Q: The target is the C-type lectin domain of mouse killer cell lectin-like receptor subfamily B member 1B, allele B: HRDKCFHVSQVSNTWKECRIDCDKKGATLLLIQDQEELRFLLDSIKEKYNSFWIGLSYTLTDMNWKWINGTAFNSDVLKITGVTENGSCAAISGEKVTSEGCSSDNRWICQ

The starting nanobody, numbered sequentially along its chain, is: QVQLQESGGGLVQAGGSLRLSCAASGNISYFRNVGWYRQAPGKEREFVAAISYDGDTAYADSVKGRFTISRDNAKNTVYLQMNSLKPEDTAVYYCASGNLNYWGQGTQVTVSS

The two are predicted to dock like this:
Amino acid sequence: HRDKCFHVSQVSNTWKECRIDCDKKGATLLLIQDQEELRFLLDSIKEKYNSFWIGLSYTLTDMNWKWINGTAFNSDVLKITGVTENGSCAAISGEKVTSEGCSSDNRWICQ
Amino acid sequence: QVQLQESGGGLVQAGGSLRLSCAASGNISYFRNVGWYRQAPGKEREFVAAISYDGDTAYADSVKGRFTISRDNAKNTVYLQMNSLKPEDTAVYYCASGNLNYWGQGTQVTVSS
Repeated sequence: HRDKCFHVSQVSNTWKECRIDCDKKGATLLLIQDQEELRFLLDSIKEKYNSFWIGLSYTLTDMNWKWINGTAFNSDVLKITGVTENGSCAAISGEKVTSEGCSSDNRWICQ
Repeated sequence: QVQLQESGGGLVQAGGSLRLSCAASGNISYFRNVGWYRQAPGKEREFVAAISYDGDTAYADSVKGRFTISRDNAKNTVYLQMNSLKPEDTAVYYCASGNLNYWGQGTQVTVSS
């Protein structure tokens, strides 16, 4: 987090389209290592009332959340709230990482 | 916390069938997406099949067409129907849920030739 640069979108899209947008810019959707990094990020973002896609999604084959860099989600260091279904994606909402349907429209954060 | 209990394992001849059950008790909110994993001696635990609360399924390539996962939400139970069993299917089978945070004790399946 100390050396991270990130860009917060001004528009909304589905998780897949947001991932594609980050990729086109030579970036990726945001990765968060733990609750401490989440807190740092929240202090940096002034827009508390919006939801932002991050680089975390759930597939039934993995039976776990997985970061887009291939790393498995570790619930010991970061909490996700909400119901996890097949086809769920993660967003920052209400100062928490939350589970949402991947087809919902959210702003997003590239890094 | 949810508790998971497997049953239905045993010894069967190649080509035979078994049905495994995974019954949940405790906090059922952790029993939405449920999967079966297996571990043979000297090998790593591997994915077999999973089912979501609303009935979507996923299978490892090695069991597609032979194994069927299903659930009865009224009984908080998930089943694995294993047909056309092969000696390579011999393993301890584990039920898992809660994003792999909760595991049963396992049930032994042995397929003899």

A: All structures and outcomes here come from computation, and none has been measured in an experiment.

Q: The first round swaps A96L in the nanobody's CDR3. What does A96 touch, and what happens?

A: The starting design has no reliable placement on the target, so A96 has no known contacts. The modelled interaction gets weaker. Leucine adds hydrophobic bulk, but the placement stays uncertain and offers no explanation. The start remains the parent, the best design so far, on which each new swap is made.

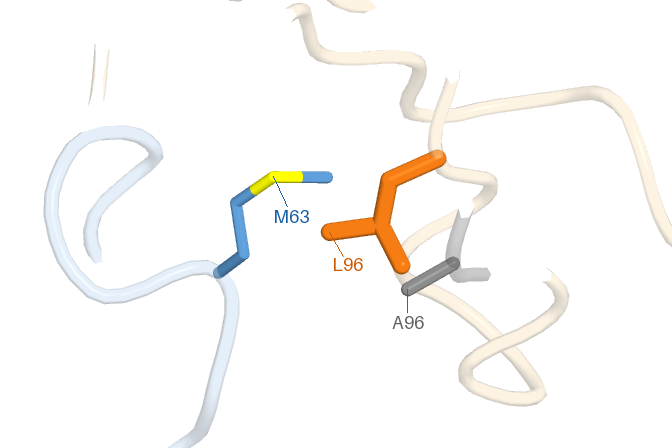
A96L is shown near target M63, with the old side chain gray, the new one orange and target residues blue. Dashes in these pictures mark polar contacts in a single prediction; the discussion ignores those that don't recur across predictions.

Q: What about R32K, in CDR1?

A: R32 likewise has no dependable partner, and the swap weakens the modelled interaction. Lysine keeps the positive charge while giving up arginine's broad hydrogen-bonding group, but without a settled pose there is no telling whether that matters.

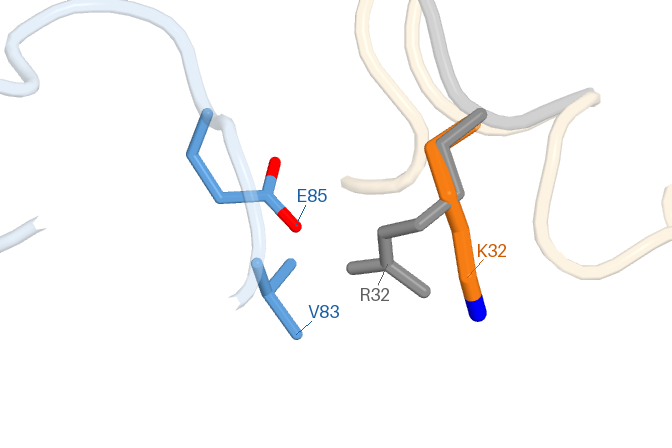
R32K is shown with target V83 and E85.

Q: And R32Q, at the same position?

A: Replacing that same unplaced arginine with glutamine gives a weaker modelled interaction. The side chain is now polar but neutral, and its contacts are unresolved. Neither replacement improves on arginine, whether or not it keeps the charge.

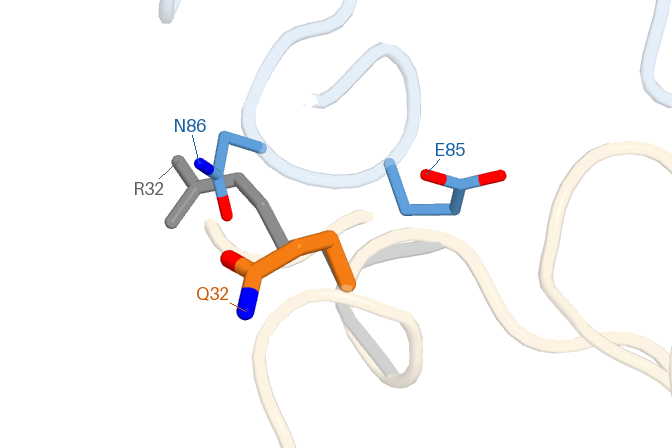
R32Q is shown with target E85 and N86, the old binder laid onto the new pose.

Q: How does I51F fare in CDR2?

A: No contact can be assigned to I51. With phenylalanine, the modelled interaction weakens and the nanobody still finds no clear position. This residue usually faces into a nanobody's core, so a ring might crowd the fold, though that is a guess.

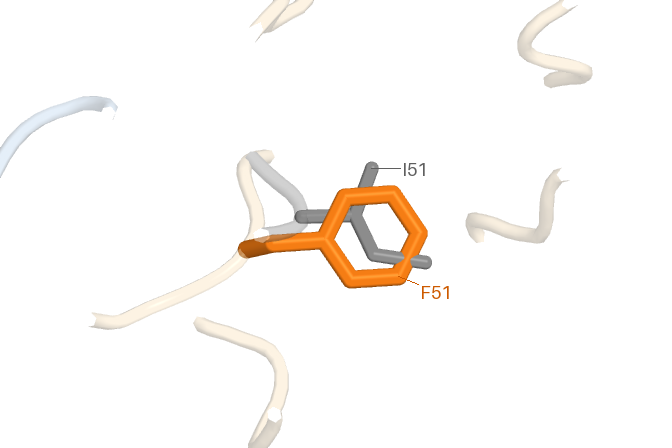
I51F is shown with the old binder laid onto the new pose and no target residue close enough to draw.

Q: What does A50L+L100M do?

A: Neither A50 in CDR2 nor L100 in CDR3 has an established contact. Together the swaps make the modelled interaction weaker. One enlarges a small side chain and the other makes a hydrophobic one more flexible, but the pose is too uncertain to blame either.

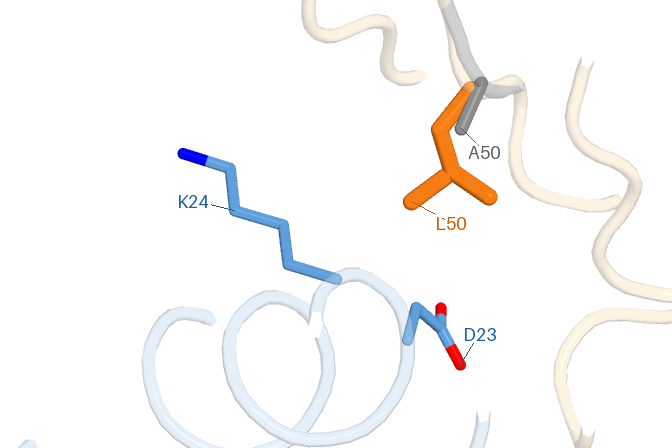
A50L is shown with target D23 and K24, the old binder laid onto the new pose.

Q: Next is N33S, in CDR1.

A: What N33 touches is unknown in this parent. The modelled interaction comes out weaker. Serine is a shorter polar residue, and it yields no trustworthy contacts from which to read a cause.

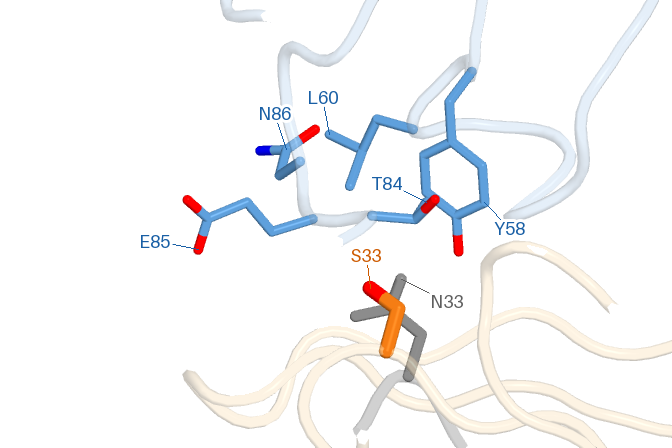
N33S is shown with target Y58, L60, T84, E85 and N86.

Q: What comes of Y53W+S97D?

A: Y53 in CDR2 and S97 in CDR3 both lack known partners. The pair weakens the modelled interaction. A larger ring and a new negative charge arrive together, the placement remains doubtful, and their effects cannot be separated.

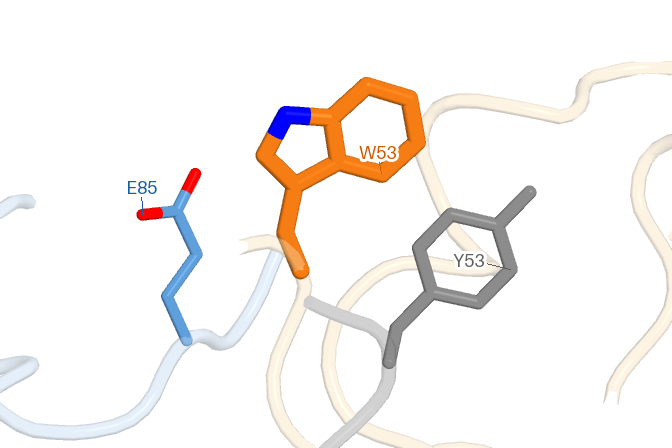
Y53W is shown with target E85.

Q: And I51Y+N101L?

A: Neither I51 nor CDR3's N101 can be placed against the target. The result is a weaker modelled interaction, with no credible pose. Both aromatic residues tried at position 51 accompany a loss, although here N101L could be responsible.

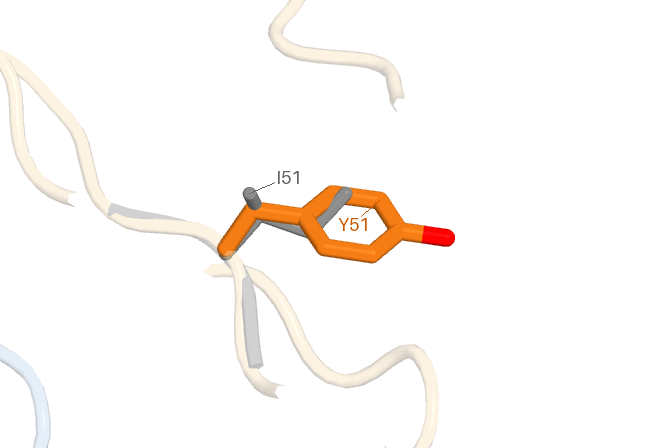
I51Y is shown with the old binder laid onto the new pose and no target residue close enough to draw.

Q: How about N33Y+G35N, both in CDR1?

A: N33 and G35 have no defined contacts, and the modelled interaction gets weaker when they are swapped. Both positions gain bulk, but the nanobody's location is still too unsure to explain why. The parent is still the starting design.

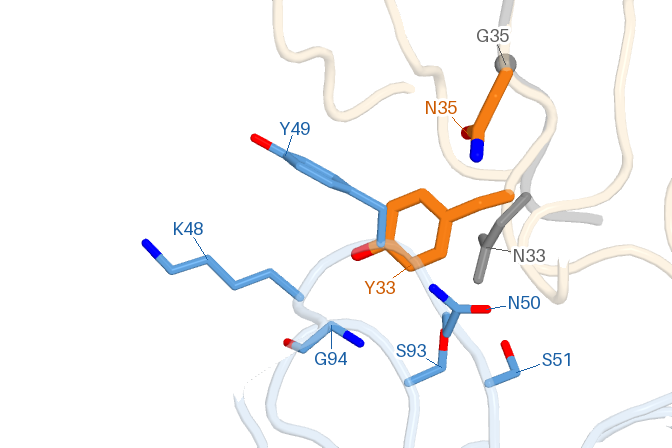
N33Y+G35N is shown with target K48, Y49, N50, S51, S93 and G94, the old binder laid onto the new pose.

Q: What happens with N33D+N99L?

A: These asparagines, in CDR1 and CDR3, have no identifiable partners. The modelled interaction gets stronger, and the nanobody now takes a definite position. Its D33 hydrogen-bonds to target Y58 and the backbone of target N86, and rests against target Y58, L60 and E85. Its L99 lies against target Y58 and T84.

Aspartate is a good hydrogen-bond acceptor, while leucine can cover an aromatic ring and a threonine's methyl group. The two plausibly form an anchor around target Y58, though neither can be credited alone. This design becomes the parent.

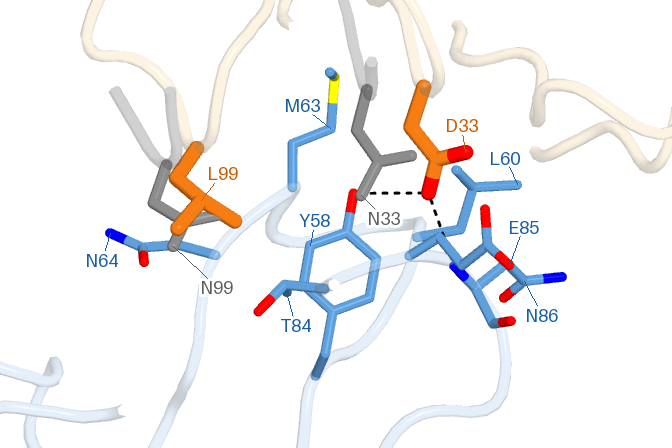
N33D+N99L is shown with target Y58, L60, M63, N64, T84, E85 and N86.

Q: On that parent, what does S97K do?

A: S97, in CDR3, only grazes target M63. The modelled interaction becomes much weaker, and the defined pose disappears. Losing so faint a contact hardly explains that. A long, charged side chain may disturb the loop in this parent, and the swap is dropped.

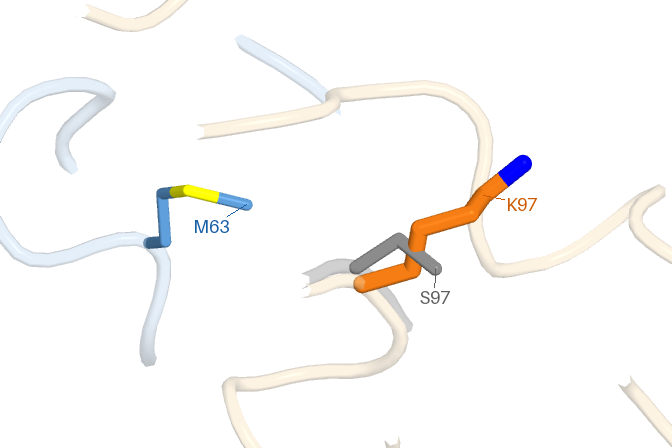
S97K is shown with target M63.

Q: And D33N+L100P?

A: The nanobody's D33 holds hydrogen bonds to target Y58 and the N86 backbone, and its L100 sits against target M63. The swaps weaken the modelled interaction sharply, leaving no reliable placement. Asparagine trades an acceptor oxygen for a donor group, while proline shortens the hydrophobic reach and constrains CDR3. Either could undo the fit, so the parent stays.

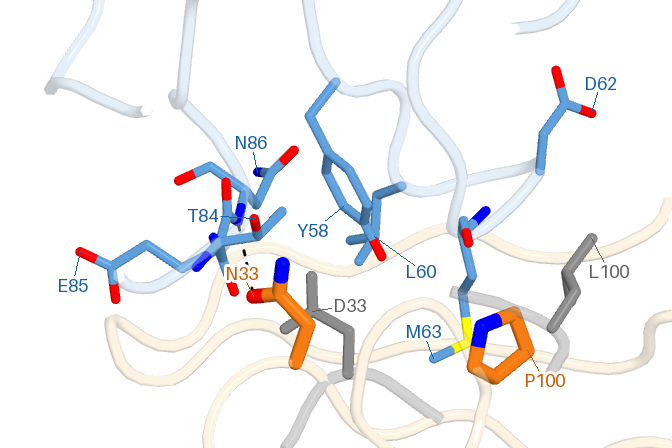
D33N+L100P is shown with target Y58, L60, D62, M63, T84, E85 and N86.

Q: What about S52L+L100T?

A: S52 in CDR2 nestles against target L60 and N86, and L100 touches target M63. A much weaker modelled interaction follows, and the pose is lost. Leucine may be too big for the serine's space, or threonine too short and polar for the methionine. Position 100 has changed only alongside other swaps, so its share is uncertain.

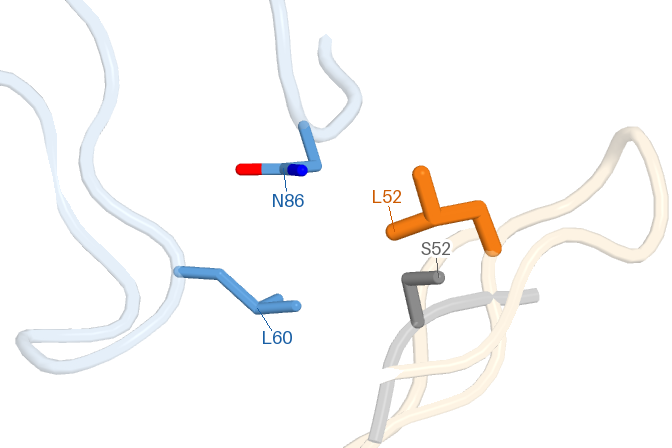
S52L is shown with target L60 and N86.

Q: How does Y53R do?

A: Y53, in CDR2, makes no lasting contact with the target. Arginine there strengthens the modelled interaction. R53 forms a salt bridge with target E85, and the nanobody's R32 gains a contact with target V83. The likely reason is that a long, positive side chain reaches an acidic group that the tyrosine leaves unused. Y53R is carried forward into the new parent.

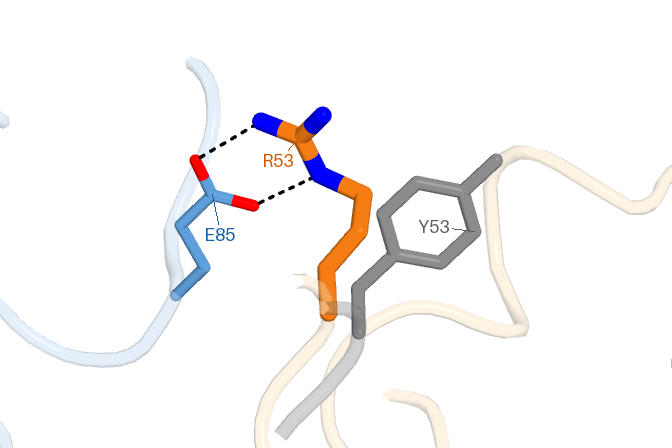
Y53R is shown with target E85.

Q: Back in CDR1, what does R32L do?

A: In this parent, R32 lies against target V83 and E85 and forms a salt bridge with the latter. The modelled interaction gets weaker. L32 only brushes target V83, T84 and E85, so the loss of reach and charge pairing probably matters. Lysine also fell short in the starting design, hinting that arginine's shape counts along with its charge. R32 stays.

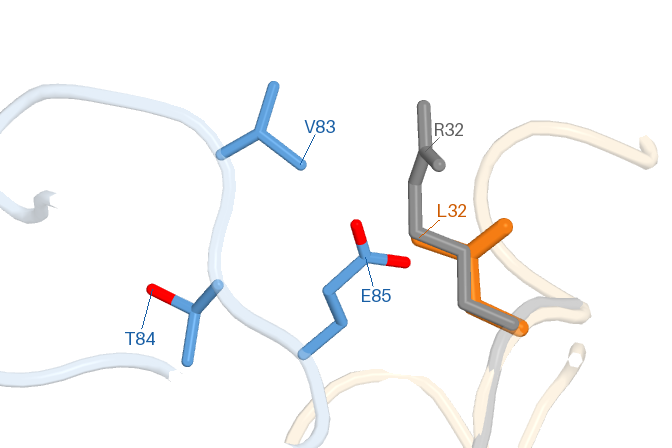
R32L is shown with target V83, T84 and E85.

Q: What is the effect of D54R+S97K?

A: D54 in CDR2 has no consistent target contact, and S97 just skims target M63. With both swapped, the modelled interaction gets stronger. R54 adds a salt bridge to target E85, while K97 still only skims M63. The nanobody's L99 gains a backbone-to-backbone hydrogen bond with target M63, and its Y37 loses contact with that residue.

Turning a negative charge positive near E85 is an appealing explanation, especially as S97K alone did badly on an earlier parent. But D54R is not tested alone, and lysine may behave differently in this setting. Both swaps join the parent.

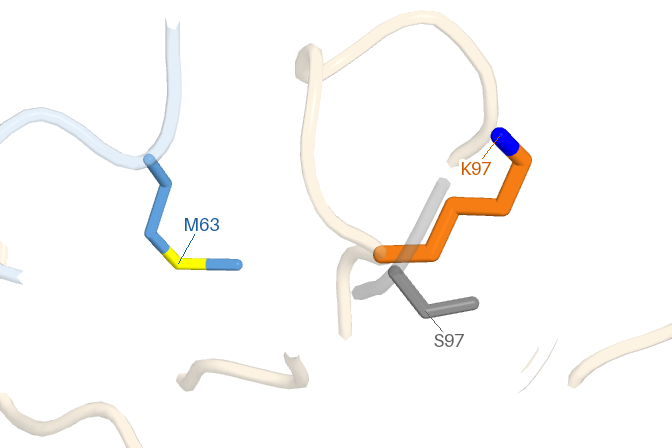
S97K is shown with target M63.

Q: And D56E+N101D?

A: D56 in CDR2 hydrogen-bonds to target N86, and N101 has no regular partner. The modelled interaction is essentially unchanged. E56 keeps the hydrogen bond, and D101 stays out of steady contact. The nanobody's Y37 touches target M63 again and its R54 gains a hydrogen bond to the target's N86 backbone, without a net benefit. Either acid seems able to serve at position 56, and the parent is kept.

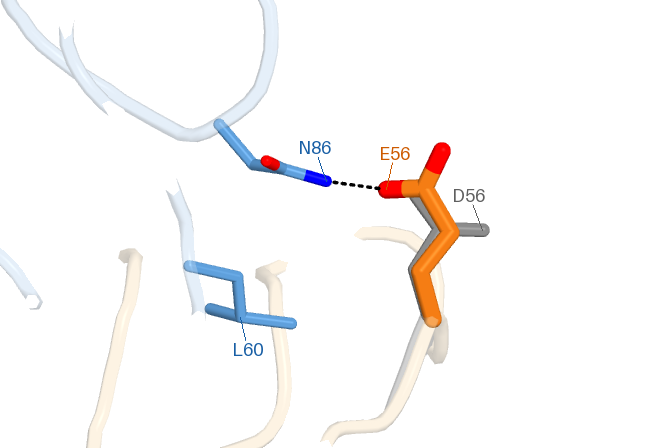
D56E is shown with target L60 and N86.

Q: Which design is best overall?

A: The one carrying N33D+Y53R+D54R+S97K+N99L. Its modelled interaction is much stronger than the start's, although confidence in the predicted interface is only moderate.

Its sequence is: QVQLQESGGGLVQAGGSLRLSCAASGNISYFRDVGWYRQAPGKEREFVAAISRRGDTAYADSVKGRFTISRDNAKNTVYLQMNSLKPEDTAVYYCAKGLLNYWGQGTQVTVSS

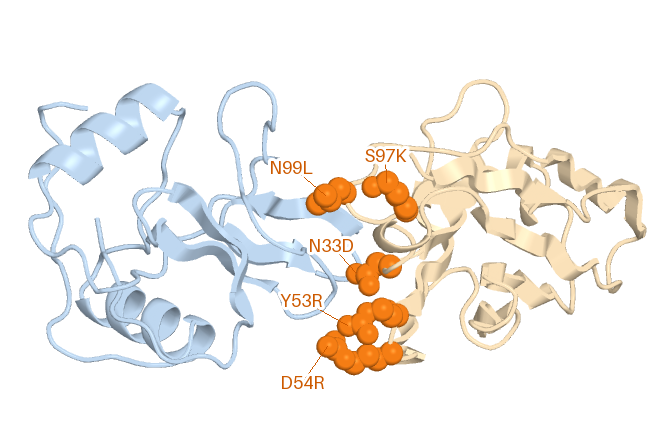
The whole final complex is shown with the target pale blue, the binder pale orange and the side chains that differ from the start as orange spheres.

Q: What does this target want from a binder?

A: The predictions favor a binder that covers two neighboring, mostly loop stretches of the target, Y58 to M63 and V83 to N86.

Target E85 favors long, positive side chains. The nanobody's R32, R53 and R54 all form salt bridges with it, with single swaps supporting the first two. Around target Y58 and N86, the predictions favor compact hydrogen-bond acceptors, namely the nanobody's D33 and D56, with glutamate apparently tolerated at 56. D33 sits close to the like charge of E85, which the nearby arginines may offset.

The more hydrophobic surface favors hydrophobic cover. The nanobody's L99 meets target Y58 and T84, its L100 meets M63, and its framework F47 meets T61 and M63. Small residues at nanobody positions 50, 52 and 58 fit against target L60, though 47 and 58 are never varied.

The predictions argue against replacing R32 and, less firmly, against aromatic residues at 51. Paired swaps suggest avoiding bulk at 50 or 52, asparagine at 33, and proline or threonine at 100. K97 is favored only in the company of R53 and R54, so it should not be assumed to help elsewhere.